Predicted effects of side-chain swaps in a nanobody against a DUF4410 domain-containing protein

The target was a DUF4410 domain-containing protein from Betaproteobacteria, and the binder was a nanobody of 124 residues. Both the structures and the outcomes reported here are computed, resting on a model's own judgement of the interface, and no binding was measured. Residues are numbered sequentially along each chain, not by an antibody scheme.

Target sequence: MKKNICLMLVMLLAVAGCETMPKQTKSALELQSIQSKEFETSKKVAFAAVLSVLQDVGYTVLSANLDTGLITAKSPTKAGFQLFVGQTMEDIKATAFIEEIVTNRAKVRINLVSSKETSSGHGMKGGYEMPIETPEIYQDIFAKVQQGIFVRKNTQ
Starting binder sequence: QVQLVESGGGLVQAGGSLRLSCAASRRLSDSFAVAWFRQAPGKEREFVAKITWITGSTTYGDSVKGRFTISRDNAEYLVYLQMDSLKPEDTAVYYCAASRSFLNFDSEGFYDYWGQGTQVTVSS

Co-folded model of the target and the binder:
């Protein structure tokens, strides 16, 4: 009886705590699936299209290497303040990986991570990072990438 | 520079419907998203709904799913929020906001342009 009551109280507190912080709800395989798309194009054209999309949405490109197929970028950082938490800094970090699977077929994976950092007046630092799991965001970025590929192939 | 103006707010009885409009001062490019946020007295601003320009895809806050519908006009200068099955808890000032990036989701801090707001009051 005592153990079951304690377990129920812990479960209730855990549920209340979960309502205050975001949690990852998708498996790694599900997340990889929504983050990836293949395009009928070369690695070079797909890489250029992805790079252009990130710039078009106002992200700062931190690194881009065609040979490895890696691009890193981040959104503008938003500074804020939360009572009893302190100063907050939020951004979205993007990592793209572009590879050519076979001739004229490129695979693009885009990883988007929402990042929040906090700093109290006593020098305490905290924060969290969570992958963006909203399929529509990835679908929209891939639609714009496809437009970029189309434009590049038709203006050569 | 984008200017946003909301309209269509007012008083409505619980269970009723209301349609809000947001007019943009110019055409928005494919990279943009437009969202509705709301703020009840004494509460933090809350994400309501978003629509993107690239595909017209929509996203909703949990408290309004199934009751509210965001849409856009073919002229691409207007965004609508159709609010059905209204509850007293929906009482708030509703703000239209726009972001240069459809990658930004429900965080108000990433929205660059804001309207002045329109009051919606749902009576018992």
């Amino acid at each position: 009886m005592k153990k079951n009551i304690c377990l129920m109280l812990v479960m209730l507190l855990a549920v209340a705590g979960c309502e205050t912080m975001p949690k990852q709800t998708k498996s790694a395989l599900e997340l990889q699936s929504i983050q990836s798309k293949e395009f009928e194009t070369s690695k070079k054209v797909a890489f250029a299209a992805v790079l252009s999309v990130l710039q078009d949405v106002g992200y700062t490109v931190l690194s881009a290497n065609l040979d490895t197929g890696l691009i890193t970028a981040k959104s503008p950082t938003k500074a804020g303040f939360q009572l009893f938490v302190g100063q907050t800094m939020e951004d979205i970090k993007a990592t793209a990986f572009i590879e050519e699977i076979v001739t004229n077929r490129a695979k693009v994976r885009i990883n988007l991570v929402s990042s929040k950092e906090t700093s109290s007046g006593h020098g305490m630092k905290g924060g969290y990072e969570m992958p963006i799991e909203t399929p529509e965001i990835y679908q929209d970025i891939f639609a714009k990438v496809q437009q970029g590929i189309f434009v590049r192939k038709n203006t050569q | 520079q984008v200017q946003l103006v909301e309209s269509g707010g007012g008083l409505v009885q619980a269970g009723g419907s209301l349609r809000l409009s947001c007019a943009a001062s110019r055409r928005l490019s494919d990279s943009f998203a437009v969202a509705w946020f709301r703020q009840a007295p004494g509460k933090e601003r809350e994400f309501v709904a978003k629509i993107t320009w690239i595909t017209g895809s929509t996203t909703y806050g949990d408290s309004v799913k199934g009751r509210f519908t965001i849409s856009r006009d073919n002229a691409e200068y207007l965004v609508y929020l159709q609010m059905d099955s209204l509850k007293p808890e929906d009482t708030a000032v509703y703000y239209c906001a726009a972001s240069r990036s459809f990658l930004n989701f429900d965080s108000e801090g990433f929205y660059d342009y804001w309207g002045q707001g329109t009051q919606v009051t749902v009576s018992s």

In the starting model, the binder's second and third CDR loops did most of the work. In CDR2, Thr52, Thr55 and Ser57 hydrogen-bonded to the target's Asp140, Ile54 packed against Asp140 and Lys144, and Ser57 also lay against Glu136. In CDR3, Phe102 and Leu103 covered a greasy patch of the target that included Val57 and Ile141, with Ser101 beside them on Val57. Phe105 rested on the target's Ile137. Further along the loop, Ser107 hydrogen-bonded to Glu90, and Phe110 packed on Glu90 and Asp91. CDR1 sat at the margin. Each trial below altered the running best, which at first was this starting design.

The first trial was Ser31 to Thr, in CDR1. Ser31 made only slight contact with the target's Asp56 and Val57. The annotation for this binder was that the swap made it bind the target far worse, as predicted, and the running best was unchanged. The model did not settle on a placement for Thr31, so there were no new contacts to read. The added methyl group may have been hard to fit at this edge.

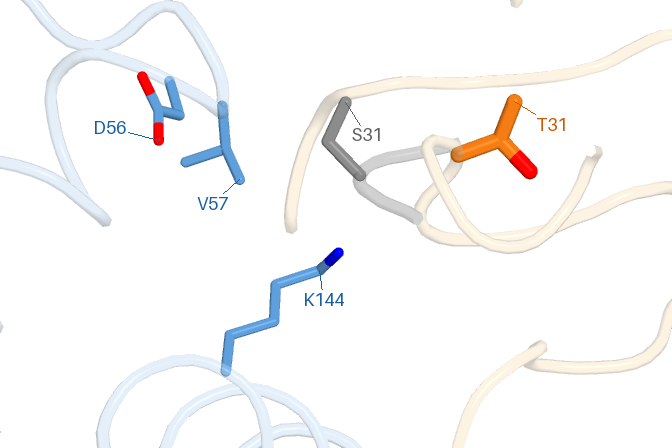
Ser31 to Thr in the binder, with the old side chain in gray, the new one in orange and the target's Asp56, Val57 and Lys144 in blue. These views use one predicted model apiece and draw its polar contacts as dashes; a bond that most other predictions lack is treated as absent in the text.

The second trial was Ser29 to Asn, also in CDR1, where Ser29 had no lasting contact with the target. Per the model, the swap probably impaired recognition of the target severely, and it was not kept. No reliable pose came with it, and since Ser29 touched nothing, the contacts do not explain the result.

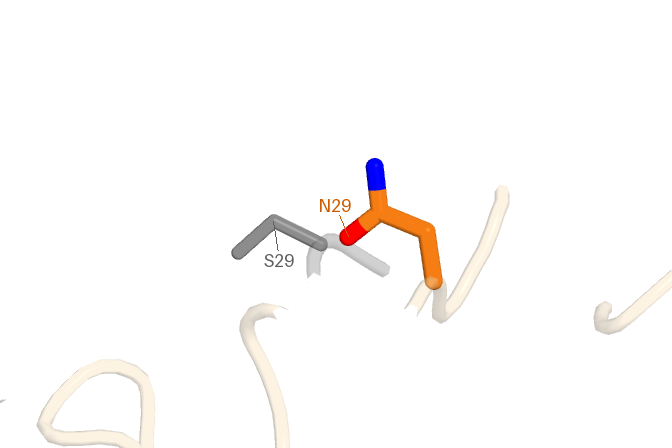
Ser29 to Asn, with the variant laid onto the earlier design's pose and no target residue close enough to be drawn.

The third trial paired Ser31 to Thr with Gly109 to Ala in CDR3. Gly109 only grazed the target's Lys78. With both swaps tried together, binding to the target dropped sharply, per the model, and neither was carried forward. The pose was again uncertain. Thr31 had fared just as poorly alone, so this trial says little about Ala109.

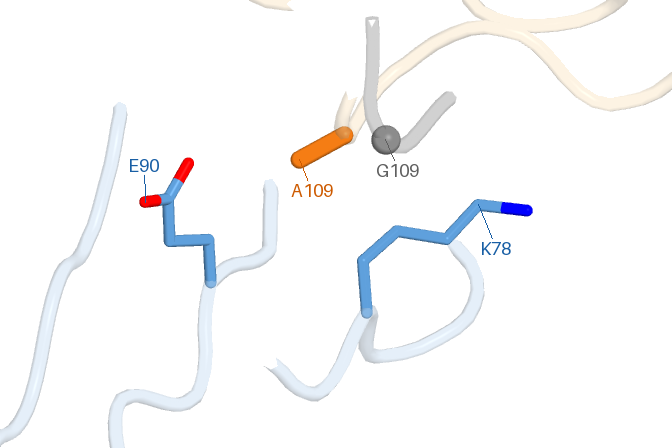
Gly109 to Ala in the binder, near the target's Lys78 and Glu90.

The fourth trial was Leu103 to Glu, in CDR3. Leu103 packed on the target's Val57, Tyr59 and Ile141. The binder bearing Glu103 was predicted to engage the target far less tightly than the running best did, and the swap was dropped. The model offered no dependable position for the new side chain. A likely reason is that a negative charge is costly to bury among greasy neighbours.

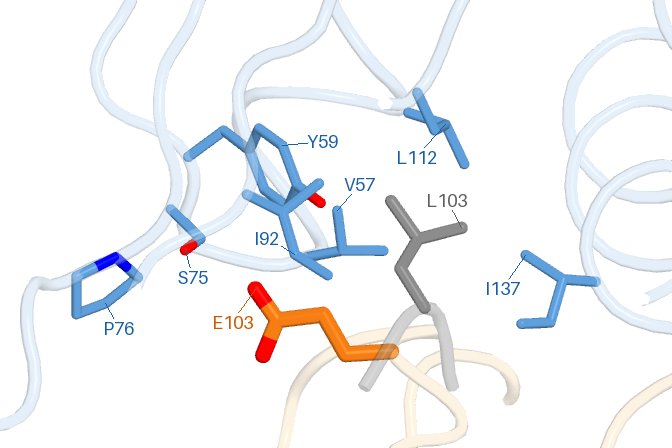
Leu103 to Glu, with the target's Val57, Tyr59, Ser75, Pro76, Ile92, Leu112 and Ile137.

The fifth trial was Phe102 to Met, in CDR3. Phe102 packed on the target's Val57, Asp140, Ile141 and Lys144. The annotation was that this swap made the binder bind far worse, again as a prediction, so Phe102 stayed. The modelled interface lost its certainty. Met is greasy too, which suggests that the broad aromatic ring mattered here, not just its oiliness.

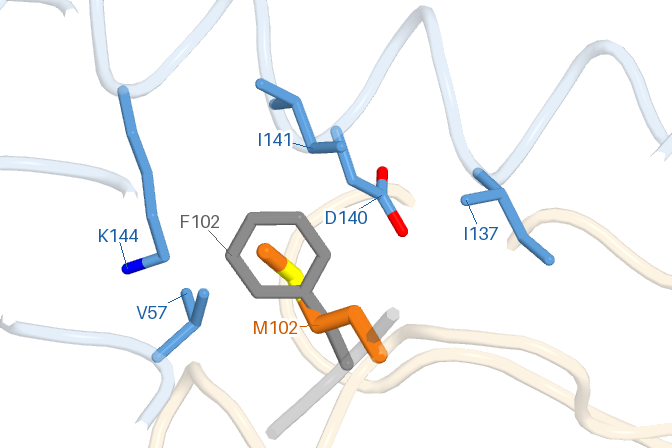
Phe102 to Met, with the target's Val57, Ile137, Asp140, Ile141 and Lys144.

The sixth trial joined Ile54 to Glu in CDR2 with Phe105 to Leu in CDR3. Ile54 packed on the target's Asp140 and Lys144, and Phe105 on its Ile137. Per the model, the pair probably impaired recognition of the target badly, and the running best stood. No trustworthy contacts were returned. Glu54 would have brought a negative charge close to Asp140, a plausible cost, but the trial cannot divide the blame between the two swaps.

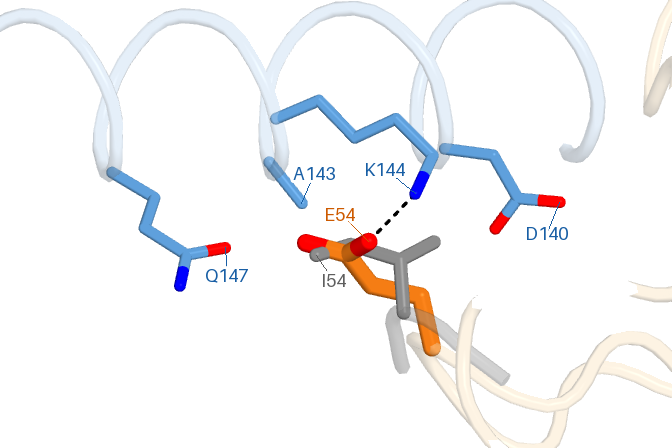
Ile54 to Glu, with the target's Asp140, Ala143, Lys144 and Gln147.

The seventh trial combined Asp30 to Glu in CDR1 with Phe102 to Leu in CDR3. Asp30 lightly touched the target's Lys144 and Gln147, while Phe102 held the packing described above. With the two tried together, binding dropped steeply, per the model, and neither was kept. The pose was left unresolved. Loss of the aromatic ring at 102 may again have contributed, although Glu30 was not tested separately.

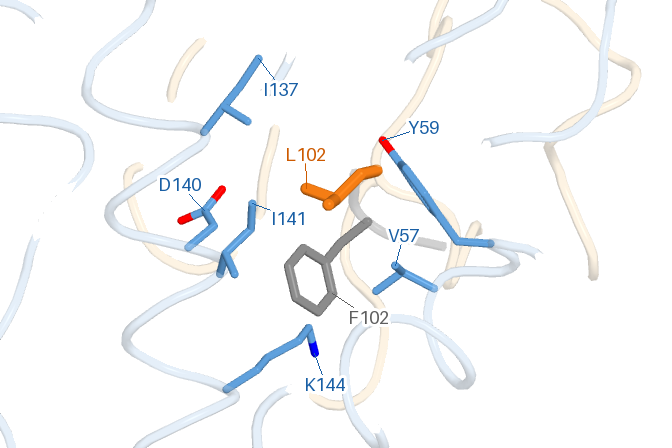
Phe102 to Leu, with the target's Val57, Tyr59, Ile137, Asp140, Ile141 and Lys144.

The eighth trial set Thr55 to Ser in CDR2 beside Phe105 to Trp in CDR3. Thr55 both hydrogen-bonded to and packed on the target's Asp140, and Phe105 lay on Ile137. The binder bearing both was predicted to engage the target much less tightly than the running best did, which therefore remained in place. The model could not fix the new side chains with confidence. Trp is bulkier than Phe and may not have fitted, but Ser55 also gave up a methyl group, so the cause is open.

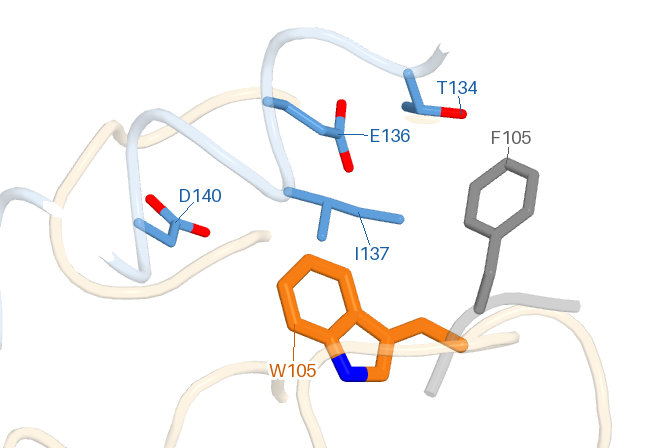
Phe105 to Trp, with the target's Thr134, Glu136, Ile137 and Asp140.

The ninth trial returned to Ser29 to Asn, now together with Leu103 to Ile. Ser29 still had no steady contact, and Leu103 packed on the target's Val57, Tyr59 and Ile141. The annotation was that this pair made the binder bind the target better, by prediction, and both swaps were carried forward. Ile103 kept the old packing, added the target's Leu112, and gained a hydrogen bond from its own backbone to Tyr59. Ser31 now hydrogen-bonded to the backbone of Asp56. Asn29 still touched nothing steadily and had failed alone, so the gain probably depended on Ile103, whose branched shape may suit the greasy pocket; Ile103 was not tried by itself.

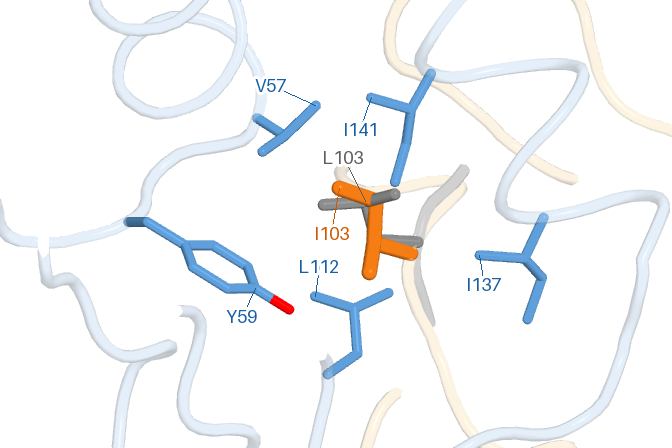
Leu103 to Ile, with the target's Val57, Tyr59, Leu112, Ile137 and Ile141.

The tenth trial put Ile103 back to Leu and changed Phe110 to Tyr, both in CDR3. In the new running best, Phe110 packed on the target's Lys78, Glu90, Asp91 and Ile92. Per the model, the pair probably impaired recognition strongly, and the running best kept Ile103 and Phe110. Leu103 lost the contact with Leu112 and the backbone hydrogen bond to Tyr59. Tyr110 gained hydrogen bonds to the backbone of Glu90 and Asp91 but no longer packed on Ile92. The lost greasy contacts may have outweighed the new polar ones.

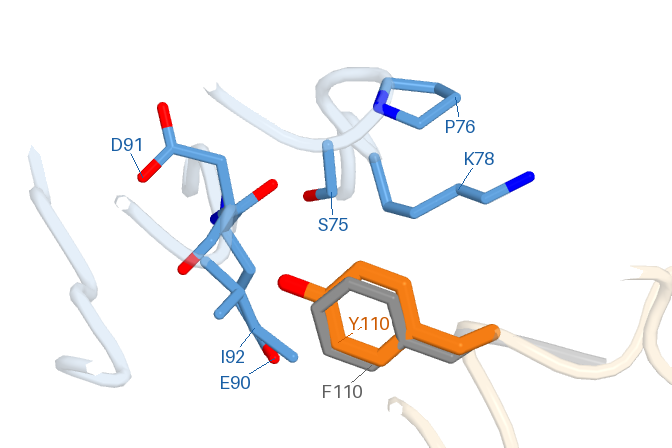
Phe110 to Tyr, with the target's Ser75, Pro76, Lys78, Glu90, Asp91 and Ile92.

The eleventh trial was Asn104 to Ala, in CDR3. Asn104 brushed the target's Ile92, Ile132 and Ile137. With this swap tried, binding to the target rose, per the model, and Ala104 joined the running best. Ala104 itself made no steady contact, but the neighbouring Phe105 now packed on the target's Thr134 and Ile137. Removing a polar side chain from beside three isoleucines probably helped.

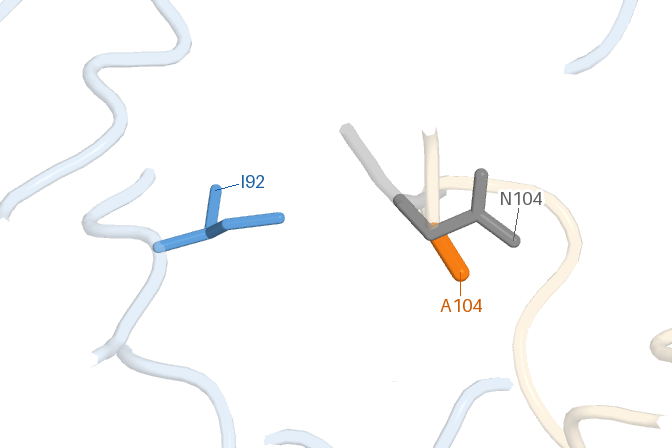
Asn104 to Ala, with the target's Ile92.

The twelfth trial joined Arg100 to Glu with Gly109 to Ala, both in CDR3. Arg100 sat near the target's Lys78, which carries the same positive charge, and Gly109 lightly touched Lys78 and Glu90. The binder bearing both was predicted to engage the target more tightly than the running best did, and both were carried forward. Glu100 only skimmed Asp56 and Val57, and Ala109 kept the slight contacts of Gly109. Elsewhere, the binder's Glu44 gained a hydrogen bond to the backbone of Leu83. Relief of the clash of like charges is a reasonable explanation, though the swaps were not separated.

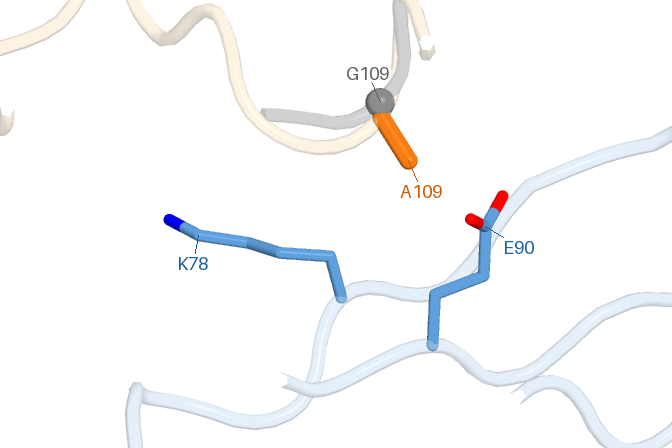
Gly109 to Ala, near the target's Lys78 and Glu90.

The thirteenth trial combined Thr52 to Glu in CDR2 with Ile103 to Pro in CDR3. Thr52 hydrogen-bonded to and packed on the target's Asp140, and Ile103 now packed on Tyr59, Ile92, Ile137 and Ile141. The annotation was that the pair made the binder bind far worse, as modelled, and neither was kept. The interface could no longer be placed with assurance. Glu52 would have faced Asp140 with a like charge, which may have hurt, but Pro103 could equally be responsible.

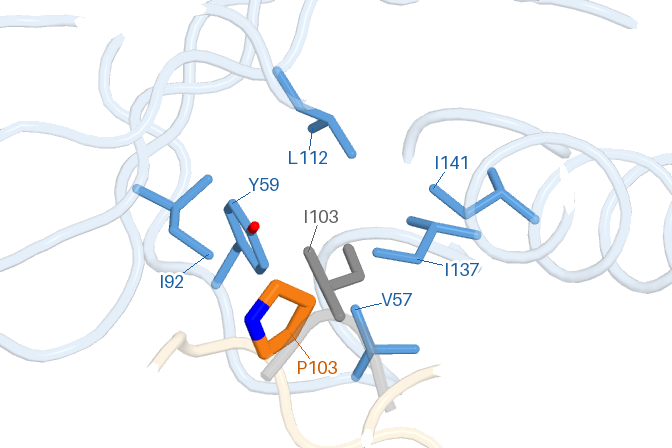
Ile103 to Pro, with the target's Val57, Tyr59, Ile92, Leu112, Ile137 and Ile141.

The fourteenth trial paired Ser57 to Thr in CDR2 with Ser101 to Leu in CDR3. Ser57 packed on the target's Glu136 and hydrogen-bonded to Asp140, and Ser101 packed on Val57. Per the model, the pair probably impaired recognition greatly, and both serines stayed. Yet Thr57 kept both contacts, and Leu101 even added Tyr59. The losses came elsewhere: Ser31 let go of the Asp56 backbone, and Glu44 of Leu83. The larger side chains may have shifted the binder slightly, but the contacts do not settle it.

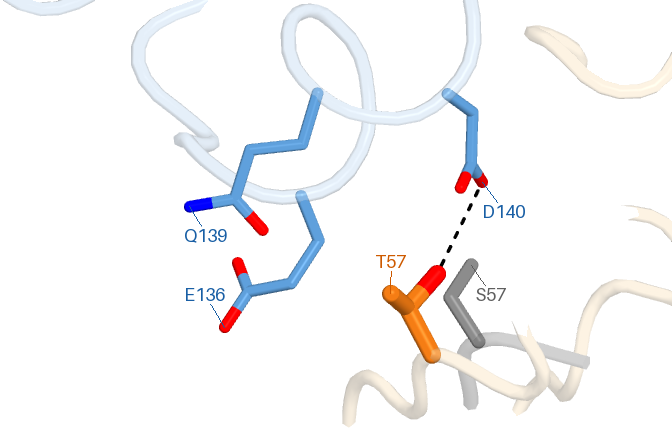
Ser57 to Thr, with the target's Glu136, Gln139 and Asp140.

The fifteenth trial changed Phe105 to Ala and Phe110 to Val, both in CDR3. Phe105 packed on the target's Thr134 and Ile137, and Phe110 on Lys78, Glu90, Asp91 and Ile92. With both tried, binding dropped sharply, per the model, and the two phenylalanines were retained. No clear pose emerged. Two aromatic rings had been cut down at once, so a loss of packing is the likely cause, with the share of each unknown.

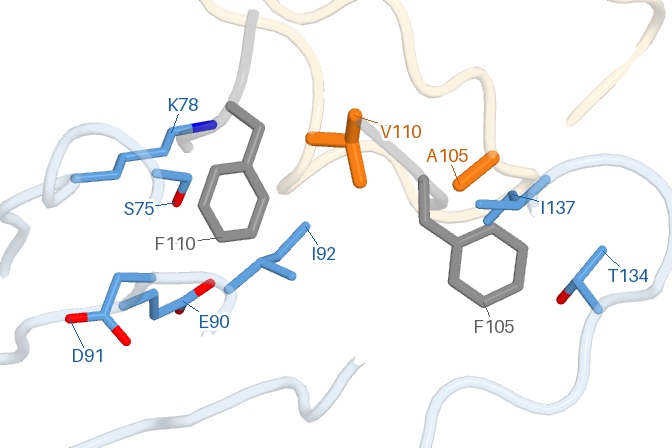
Phe105 to Ala and Phe110 to Val, with the target's Ser75, Lys78, Glu90, Asp91, Ile92, Thr134 and Ile137.

The best design overall was the one from the twelfth trial, carrying Asn29, Ile103, Ala104, Glu100 and Ala109. It was predicted to bind far better than the starting design.

Best binder sequence: QVQLVESGGGLVQAGGSLRLSCAASRRLNDSFAVAWFRQAPGKEREFVAKITWITGSTTYGDSVKGRFTISRDNAEYLVYLQMDSLKPEDTAVYYCAASESFIAFDSEAFYDYWGQGTQVTVSS

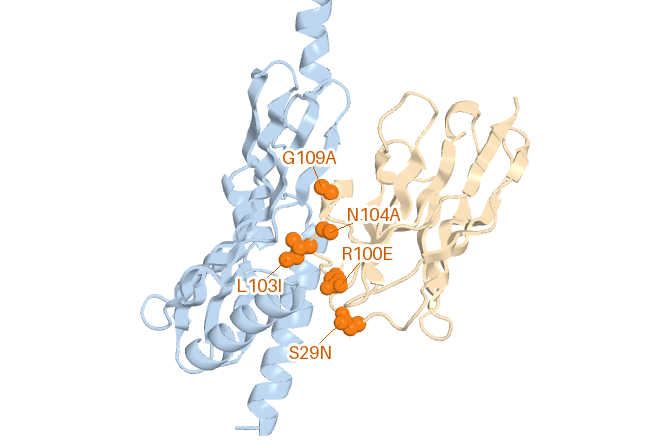
The whole complex, with the target in pale blue, the binder in pale orange, and the side chains that differ from the start as orange spheres.

Taken together, the predictions favor a binder that meets this target with a greasy, largely aromatic CDR3 and a small, polar CDR2. At 102, Phe suits the surface formed by Val57, Asp140, Ile141 and Lys144; Met failed alone, and Leu failed in company. At 103, Ile is favored among Tyr59, Ile92, Ile137 and Ile141, while Glu is to be avoided. Phe is the safest choice at 105 and 110, although every alternative there was tested alongside another swap. At 104, a small side chain without polarity is preferred. Near the target's Lys78, a positive charge at 100 is best avoided, and the binder's Asp112 forms a salt bridge with that lysine in the best model. In CDR2, Thr52, Thr55 and Ser57 are worth keeping for their hydrogen bonds to Asp140, and added negative charge beside that residue looks risky, though it was never tested alone. Ser31 should stay as it is, since Thr failed there twice, once by itself.